# Designing a minibinder for a Thorsellia A/B barrel domain

The binder covers a surface made mostly of β-strands on the stress responsive A/B barrel domain from Thorsellia, where hydrophobic side chains lie among charged ones. Every structure and outcome here is predicted, and none comes from a measurement.

Target sequence: MIRHIVLFRLHEFADGFDKNTNIERVKAALLACKSLPGIEKFEVITAKDGLEATMDVLLDTVFTDKSALDAYQVAPIHQEAVELIGKVRSARECFDYEI

Starting binder: QPPSFDPEKFDALSAAELARFMIIYRMYREYPEALTPEELALARRVLRRRFGVDPDAAEDIHVGPEPMSPEELAERARILRQILAEELNQ

The two are predicted to dock like this:
């Protein structure tokens, strides 16, 4: 299995919305991907859920294999999330490792 | 090949601890020139002792390829220094 962890910081204002609104928009767009095949874990964590360290959104996922991760990354619903996040994020960190 | 870290220890981390790990690890591995030698040594110690990761041998953790802009790098370095200062006070 592959753990895929992504951490975002958002601008204070972007795409016509404040940070708190954009956090919810990003969370909803990410959670829309949860139904894709090959996902064993899909959690979106924000400051309301105890996230610290000056970042706004943490996505914590586990995929059955690399093929499932690759399919997720090219899925149309994921591309919609990527487009939204690209408009509002000021920083991104991504870590992958095999479990 | 044996892992350079303990996956079960990572599963036990809080989201905040995981975020701290990710920030320290990437700066150490990809942007060491943004840190003083003392900051690098402390970061290495924190990664090894708090998180169980040898950052000099950890080839089984893949960091995303997206480079940081100068603004992102400066902000990340400021955050890292705050994290390291908190670690010194523990």
């Amino acid at each position: 299995m592959i753990r895929h962890i992504v951490l975002f910081r958002l601008h204070e204002f972007a795409d016509g919305f404040d940070k708190n609104t954009n956090i919810e928009r990003v969370k909803a767009a990410l959670l829309a991907c949860k139904s894709l095949p090959g996902i064993e874990k899909f959690e979106v964590i924000t400051a309301k859920d105890g996230l610290e360290a000056t970042m706004d959104v943490l996505l914590d996922t586990v995929f059955t294999d690399k093929s499932a991760l690759d399919a997720y990354q090219v899925a149309p619903i994921h591309q919609e999330a990527v487009e939204l996040i690209g408009k509002v994020r000021s920083a991104r960190e991504c870590f992958d490792y095999e479990i | 090949q044996p892992p350079s870290f303990d996956p079960e220890k990572f599963d036990a981390l809080s989201a905040a601890e995981l975020a701290r790990f990710m920030i320290i690890y990437r700066m150490y591995r990809e942007y060491p020139e943004a840190l003083t030698p003392e900051e690098l040594a402390l970061a290495r110690r924190v990664l090894r002792r708090r998180f169980g990761v040898d950052p000099d041998a950890a080839e089984d953790i893949h960091v995303g390829p997206e480079p940081m802009s100068p603004e992102e790098l400066a902000e990340r370095a400021r955050i890292l220094r705050q994290i390291l200062a908190e670690e010194l006070n523990q």

Below, target residues are always identified as such, and all others belong to the binder. Initially, L18, A19, F21, M22 and Y25 in helix 2 cover a hydrophobic patch formed by target I5, L7 and F95. Helix 1 meets target R3 and Y97, while helix 4 reaches target R9 and E93. Loop residues H62 and G64 form backbone hydrogen bonds with target D96 and C94.

Each variant is made from and compared with the baseline, the best design so far.

## 1. D11N

Problem: What follows when D11N removes a negative charge from helix 1?

Solution: The variant scores about level with the baseline and is not kept. A salt bridge to target R3 gives way to a hydrogen bond and packing with target Y97, apparently an even trade.

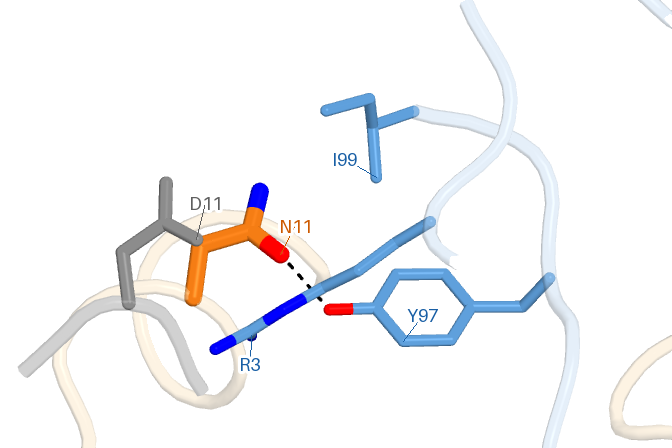
D11N beside target R3, Y97 and I99, with the old side chain gray, the new one orange and target residues blue. In every panel, a dashed line is a polar contact in that particular model; some don't hold up in repeat predictions, and the text doesn't count them.

## 2. D11N+D60E+I61L

Problem: How does D11N fare alongside two conservative loop mutations, D60E+I61L?

Solution: This combination is predicted to bind better and becomes the baseline. N11 hydrogen-bonds to target Y97 and packs against target Y97 and I99. L61 keeps isoleucine's contact with target F95 and adds target Y97, while position 60 stays peripheral. Since D11N alone is neutral, the loop mutations seem to matter, perhaps because leucine fits against both aromatic rings.

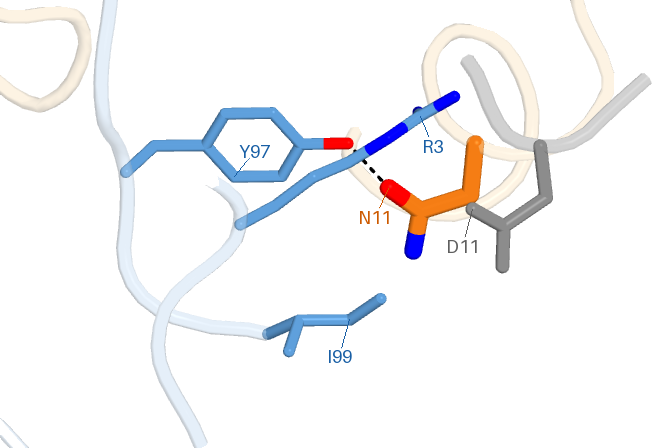
D11N with target R3, Y97 and I99.

## 3. N11Q+A15G+E66I

Problem: N11Q+A15G+E66I lengthens an amide in helix 1, puts glycine in helix 2 and makes a loop residue hydrophobic. What is the effect?

Solution: The calculation disfavors the variant. Q11 loses the hydrogen bond to target Y97, and G15 only grazes target I45. I66 exchanges a salt bridge with target R89 for packing against target E93 and C94. The loop's backbone bonds to target D96 and C94 also disappear. Any of these losses could contribute.

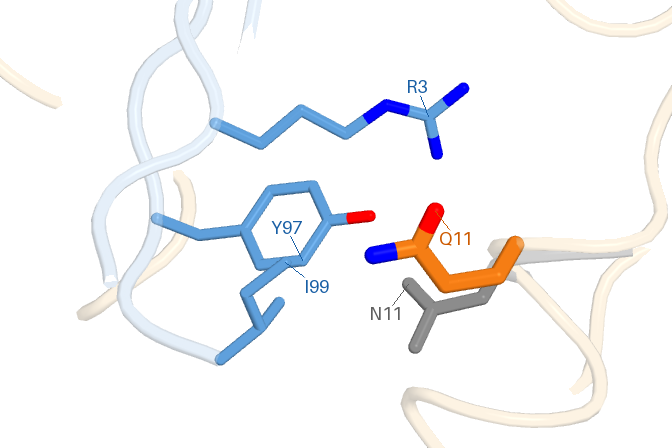
N11Q near target R3, Y97 and I99.

## 4. N11M+L61T+E66S

Problem: What does N11M+L61T+E66S do, with methionine in helix 1 and small hydroxyl side chains in the loop?

Solution: It scores below the baseline. M11 rests against target R3 instead of bonding to target Y97, and S66 cannot maintain the salt bridge to target R89. The smaller, more polar T61 leaves target F95 and Y97. Again the loop's backbone bonds vanish, suggesting that its side chains help hold it against the target strand.

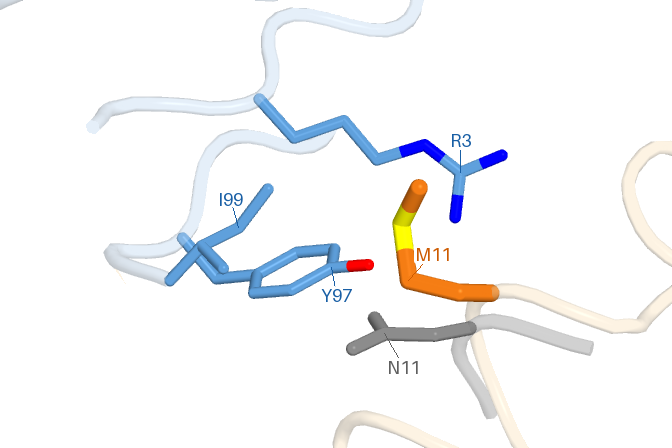
N11M alongside target R3, Y97 and I99.

## 5. A15E+R20G+M22F

Problem: How does helix 2 take A15E+R20G+M22F?

Solution: The variant is expected to be a weaker binder. E15 packs against target I45 and L58 but brings a negative charge close to target D60. G20 gives up a salt bridge with target E52, while F22 still lies on the hydrophobic patch. Charge repulsion and glycine's low helix propensity are plausible costs, though neither is isolated.

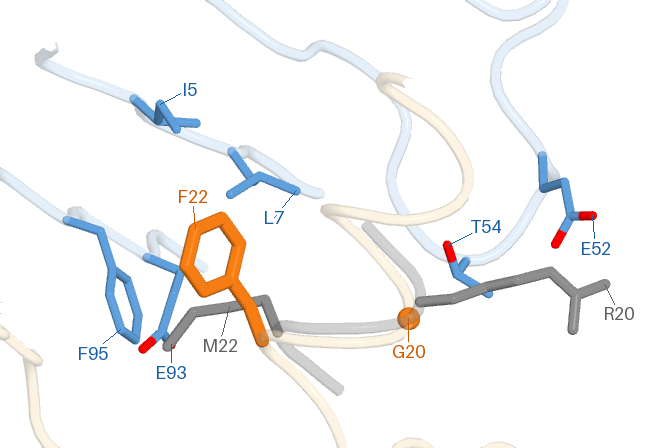
M22F+R20G with target I5, L7, E52, T54, E93 and F95.

## 6. A15L+E75A+R76Q

Problem: A15L+E75A+R76Q enlarges a helix 2 residue and removes two charges from helix 4. How does it compare?

Solution: By the model, it is less likely to bind. L15 touches target I45 as alanine does, and A75 loses only a marginal contact with target R9. Q76 replaces the salt bridge to target E93 with a hydrogen bond. Elsewhere, R20 loses its salt bridge to target E52. The contacts do not single out a responsible mutation.

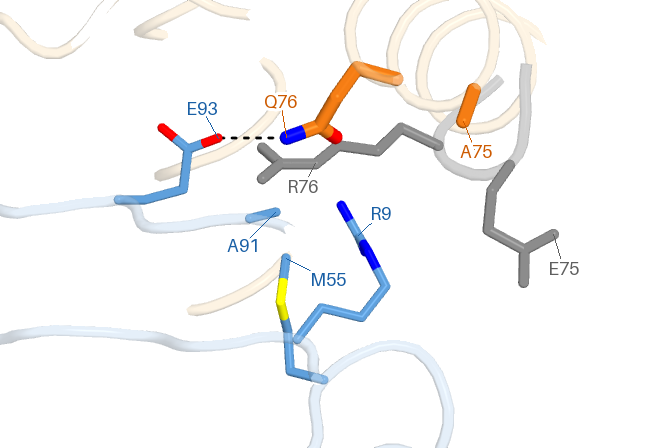
R76Q+E75A near target R9, M55, A91 and E93.

## 7. L61M

Problem: Does it matter if L61M places an unbranched hydrophobic side chain in the loop?

Solution: Yes, predicted binding is worse. M61 touches target F95 and Y97 just as leucine does, so its contact partners do not explain the drop. Leucine's branched, less flexible shape may suit this site better.

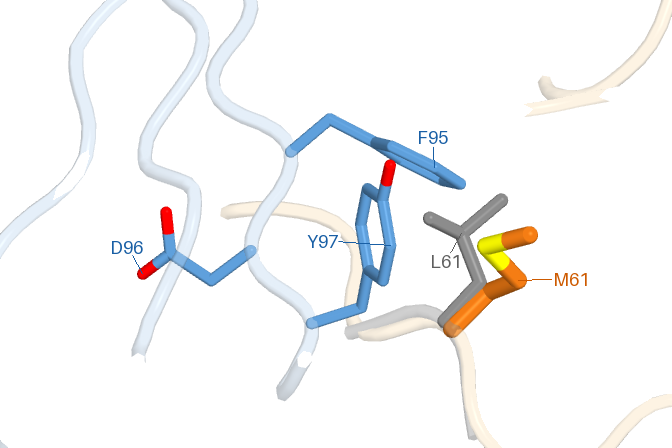
L61M beside target F95, D96 and Y97.

## 8. L18M+A19K+E66K

Problem: What happens with L18M+A19K+E66K, which alters two helix 2 residues and reverses a loop charge?

Solution: The variant scores far below the baseline. The model cannot place it reliably on the target, so its contacts are unknown. In the baseline, A19 sits near target L7, L51 and L58, and E66 pairs with target R89. The lysines might therefore bury a charge among hydrophobic residues and turn an attraction into repulsion.

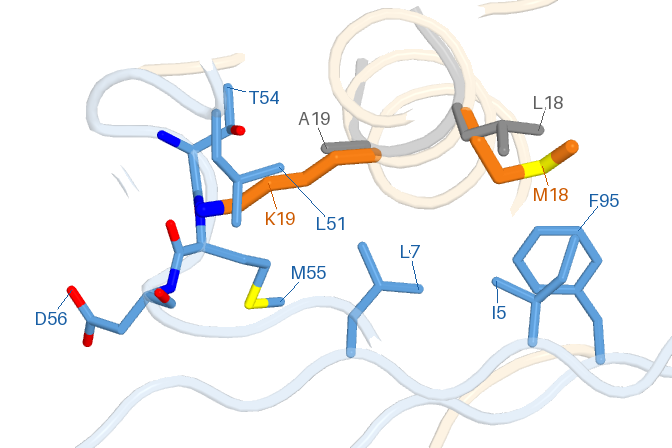
L18M+A19K laid onto the baseline's pose, with target I5, L7, L51, T54, M55, D56 and F95.

## 9. L18M

Problem: What does L18M do by itself?

Solution: It is disfavored by the calculation, though less severely than variant 8. M18 keeps contact with target I5 but loses target F95, and may fit the patch less snugly. The milder drop suggests that one or both lysines add to the cost in variant 8.

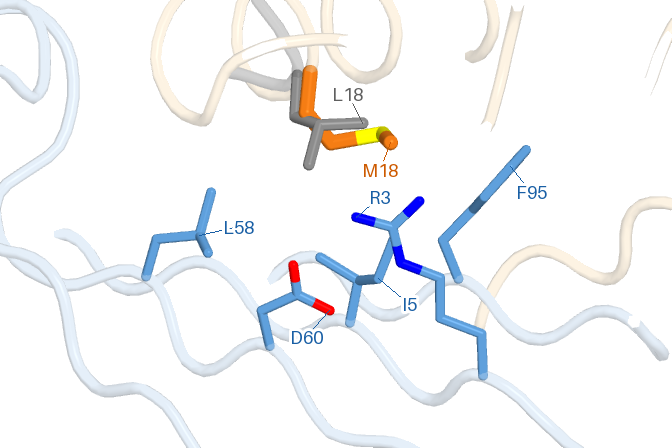
L18M among target R3, I5, L58, D60 and F95.

## 10. R76Q

Problem: How does R76Q in helix 4 fare alone?

Solution: The calculation favors it, and it is carried forward. Arginine forms a salt bridge with target E93 but sits close to the positive target R9. Neutral glutamine hydrogen-bonds to both, probably relieving repulsion while keeping a polar link. The drop in variant 6 thus appears to involve A15L, E75A or both.

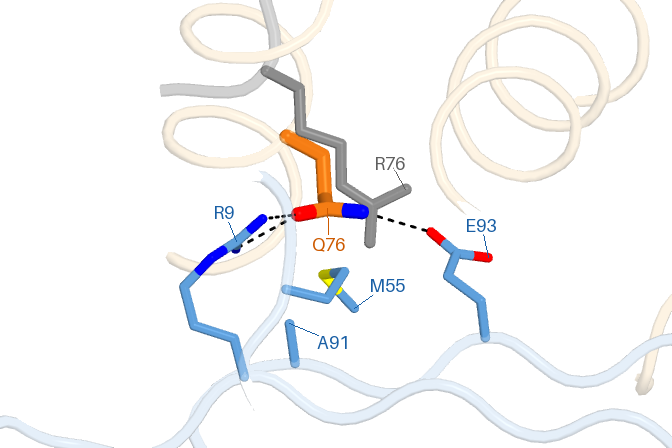
R76Q with target R9, M55, A91 and E93.

## 11. P7R

Problem: What comes of P7R, which exchanges a helix 1 proline for a long, charged side chain?

Solution: A stronger binder is expected, and this becomes the baseline. Proline rests against target Y97, whereas arginine hydrogen-bonds to the backbone of target E98 and packs against target I99. Its reach plausibly gives helix 1 a better hold on the end of the target chain.

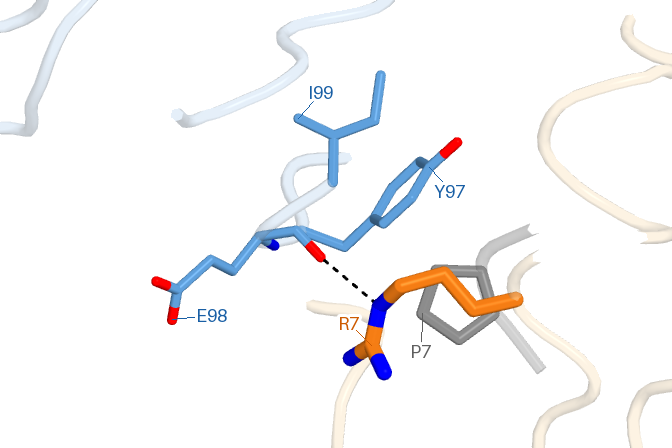
P7R beside target Y97, E98 and I99.

## 12. I79L

Problem: Does moving a side-chain branch in helix 4 with I79L make a difference?

Solution: The prediction is essentially unchanged, so the baseline stays. Isoleucine packs against target T54, while leucine only brushes target T54 and R9. This contact seems to tolerate a small change of shape.

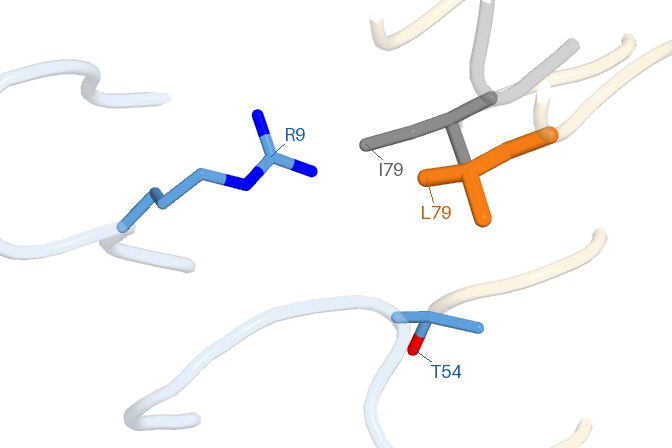
I79L near target R9 and T54.

## 13. I23M+Y25F+Q76W

Problem: How does I23M+Y25F+Q76W fare, with two modest changes in helix 2 and a large ring in helix 4?

Solution: It is predicted to bind worse. Position 23 shifts from target T54 to target M55, F25 gains contact with target F95, and W76 lies against target R9, M55 and A91. Glutamine's hydrogen bond to target R9 is lost. Added packing may not compensate at this charged site, but the mutations are not separated.

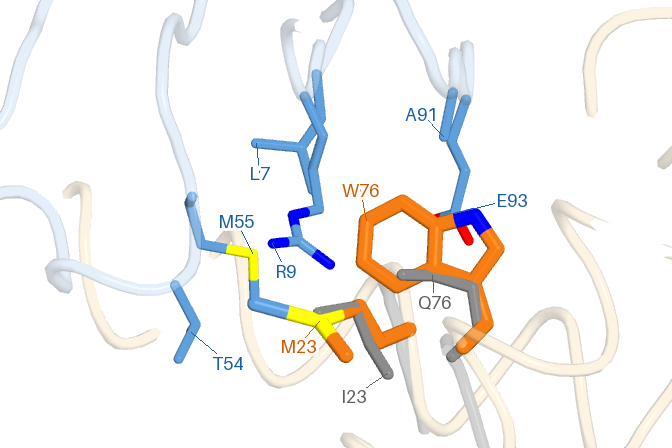
Q76W+I23M with target L7, R9, T54, M55, A91 and E93.

## 14. F10I+H62K+I79L

Problem: What is the result of F10I+H62K+I79L, spread over helix 1, the loop and helix 4?

Solution: The variant is more likely to bind, by the model, and all three mutations are kept. I10 still packs against target Y97 and gains a backbone hydrogen bond to target R3. K62 retains the backbone bond with target D96 and also packs against it, placing lysine by an acidic residue. L79 touches target T54. Because I79L alone is neutral, F10I or H62K is the likelier source of the gain.

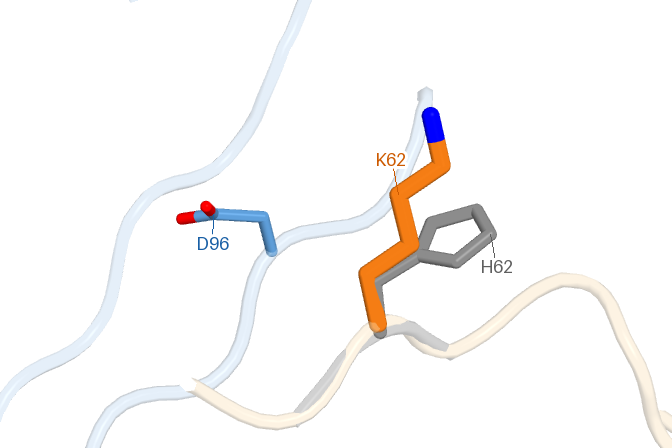
H62K beside target D96.

## 15. L18Y

Problem: What happens when L18Y puts a hydroxyl-bearing ring in helix 2?

Solution: The variant is expected to be a much weaker binder. Y18 hydrogen-bonds to target R3 and Y97 and packs against target R3, I5 and F95. However, A19 loses target L7, M22 loses target I5, and R7 loses target I99. The bulky ring may disturb how its neighbors sit, outweighing its own new bonds.

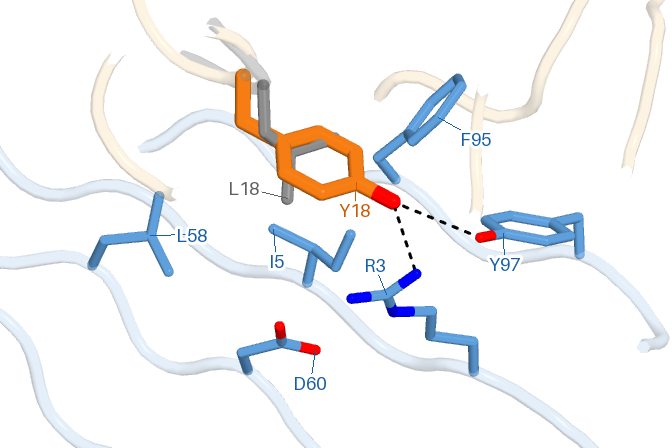
L18Y among target R3, I5, L58, D60, F95 and Y97.

## 16. L18I+V63A+E75Q

Problem: L18I+V63A+E75Q changes branching in helix 2, trims a loop residue and neutralizes a helix 4 charge. Where does it land?

Solution: It scores far below the baseline. I18 still touches target I5 and Q75 packs against target R9, but A63 no longer reaches target F95. Y25 also loses target F95, and L61 loses target Y97. Poorer coverage of these rings is a plausible cause, although isoleucine's shape may contribute.

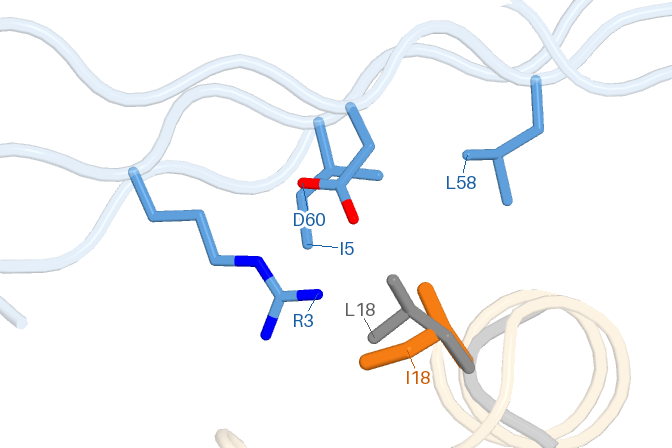
L18I with target R3, I5, L58 and D60.

## What this target wants from a binder

The best design is variant 14, which carries P7R+F10I+D11N+D60E+I61L+H62K+R76Q+I79L. It is predicted to bind far better than the starting design, with a confidently modelled interface.

Final binder: QPPSFDREKINALSAAELARFMIIYRMYREYPEALTPEELALARRVLRRRFGVDPDAAEELKVGPEPMSPEELAEQARLLRQILAEELNQ

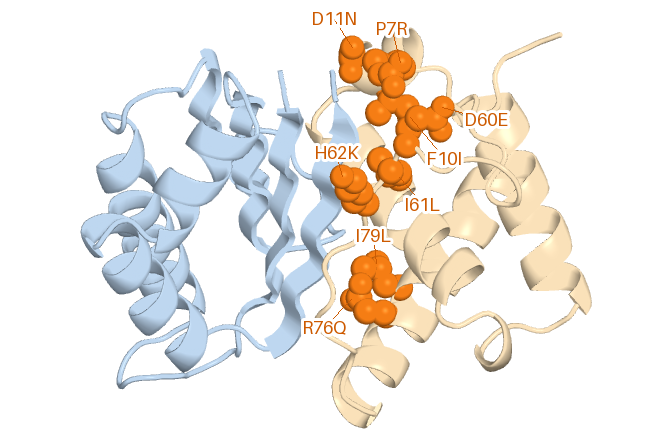
The final complex, with the target pale blue, the binder pale orange and side chains that differ from the start as orange spheres.

The predictions favor hydrophobic cover over target I5, L7, F95 and Y97, supplied by I10, L18, A19, F21, M22, Y25, L61 and V63. Shape appears to matter: leucine scores above methionine and tyrosine at position 18, and above methionine at 61.

Around that core, the favored design has polar anchors. K62 and G64 bond to the backbone of target D96 and C94, E66 pairs with target R89 and R92, and N11 bonds to target Y97. Single mutations support a long hydrogen-bond donor, arginine, at position 7 and a neutral amide, glutamine, at 76 beside target R9 and E93.

The predictions argue against a bulky ring at position 18. Less certainly, since the evidence comes from combined mutations, they disfavor charge at 15 or 19, glycine in helix 2, smaller side chains at 61 or 63, and loss of the acid at 66.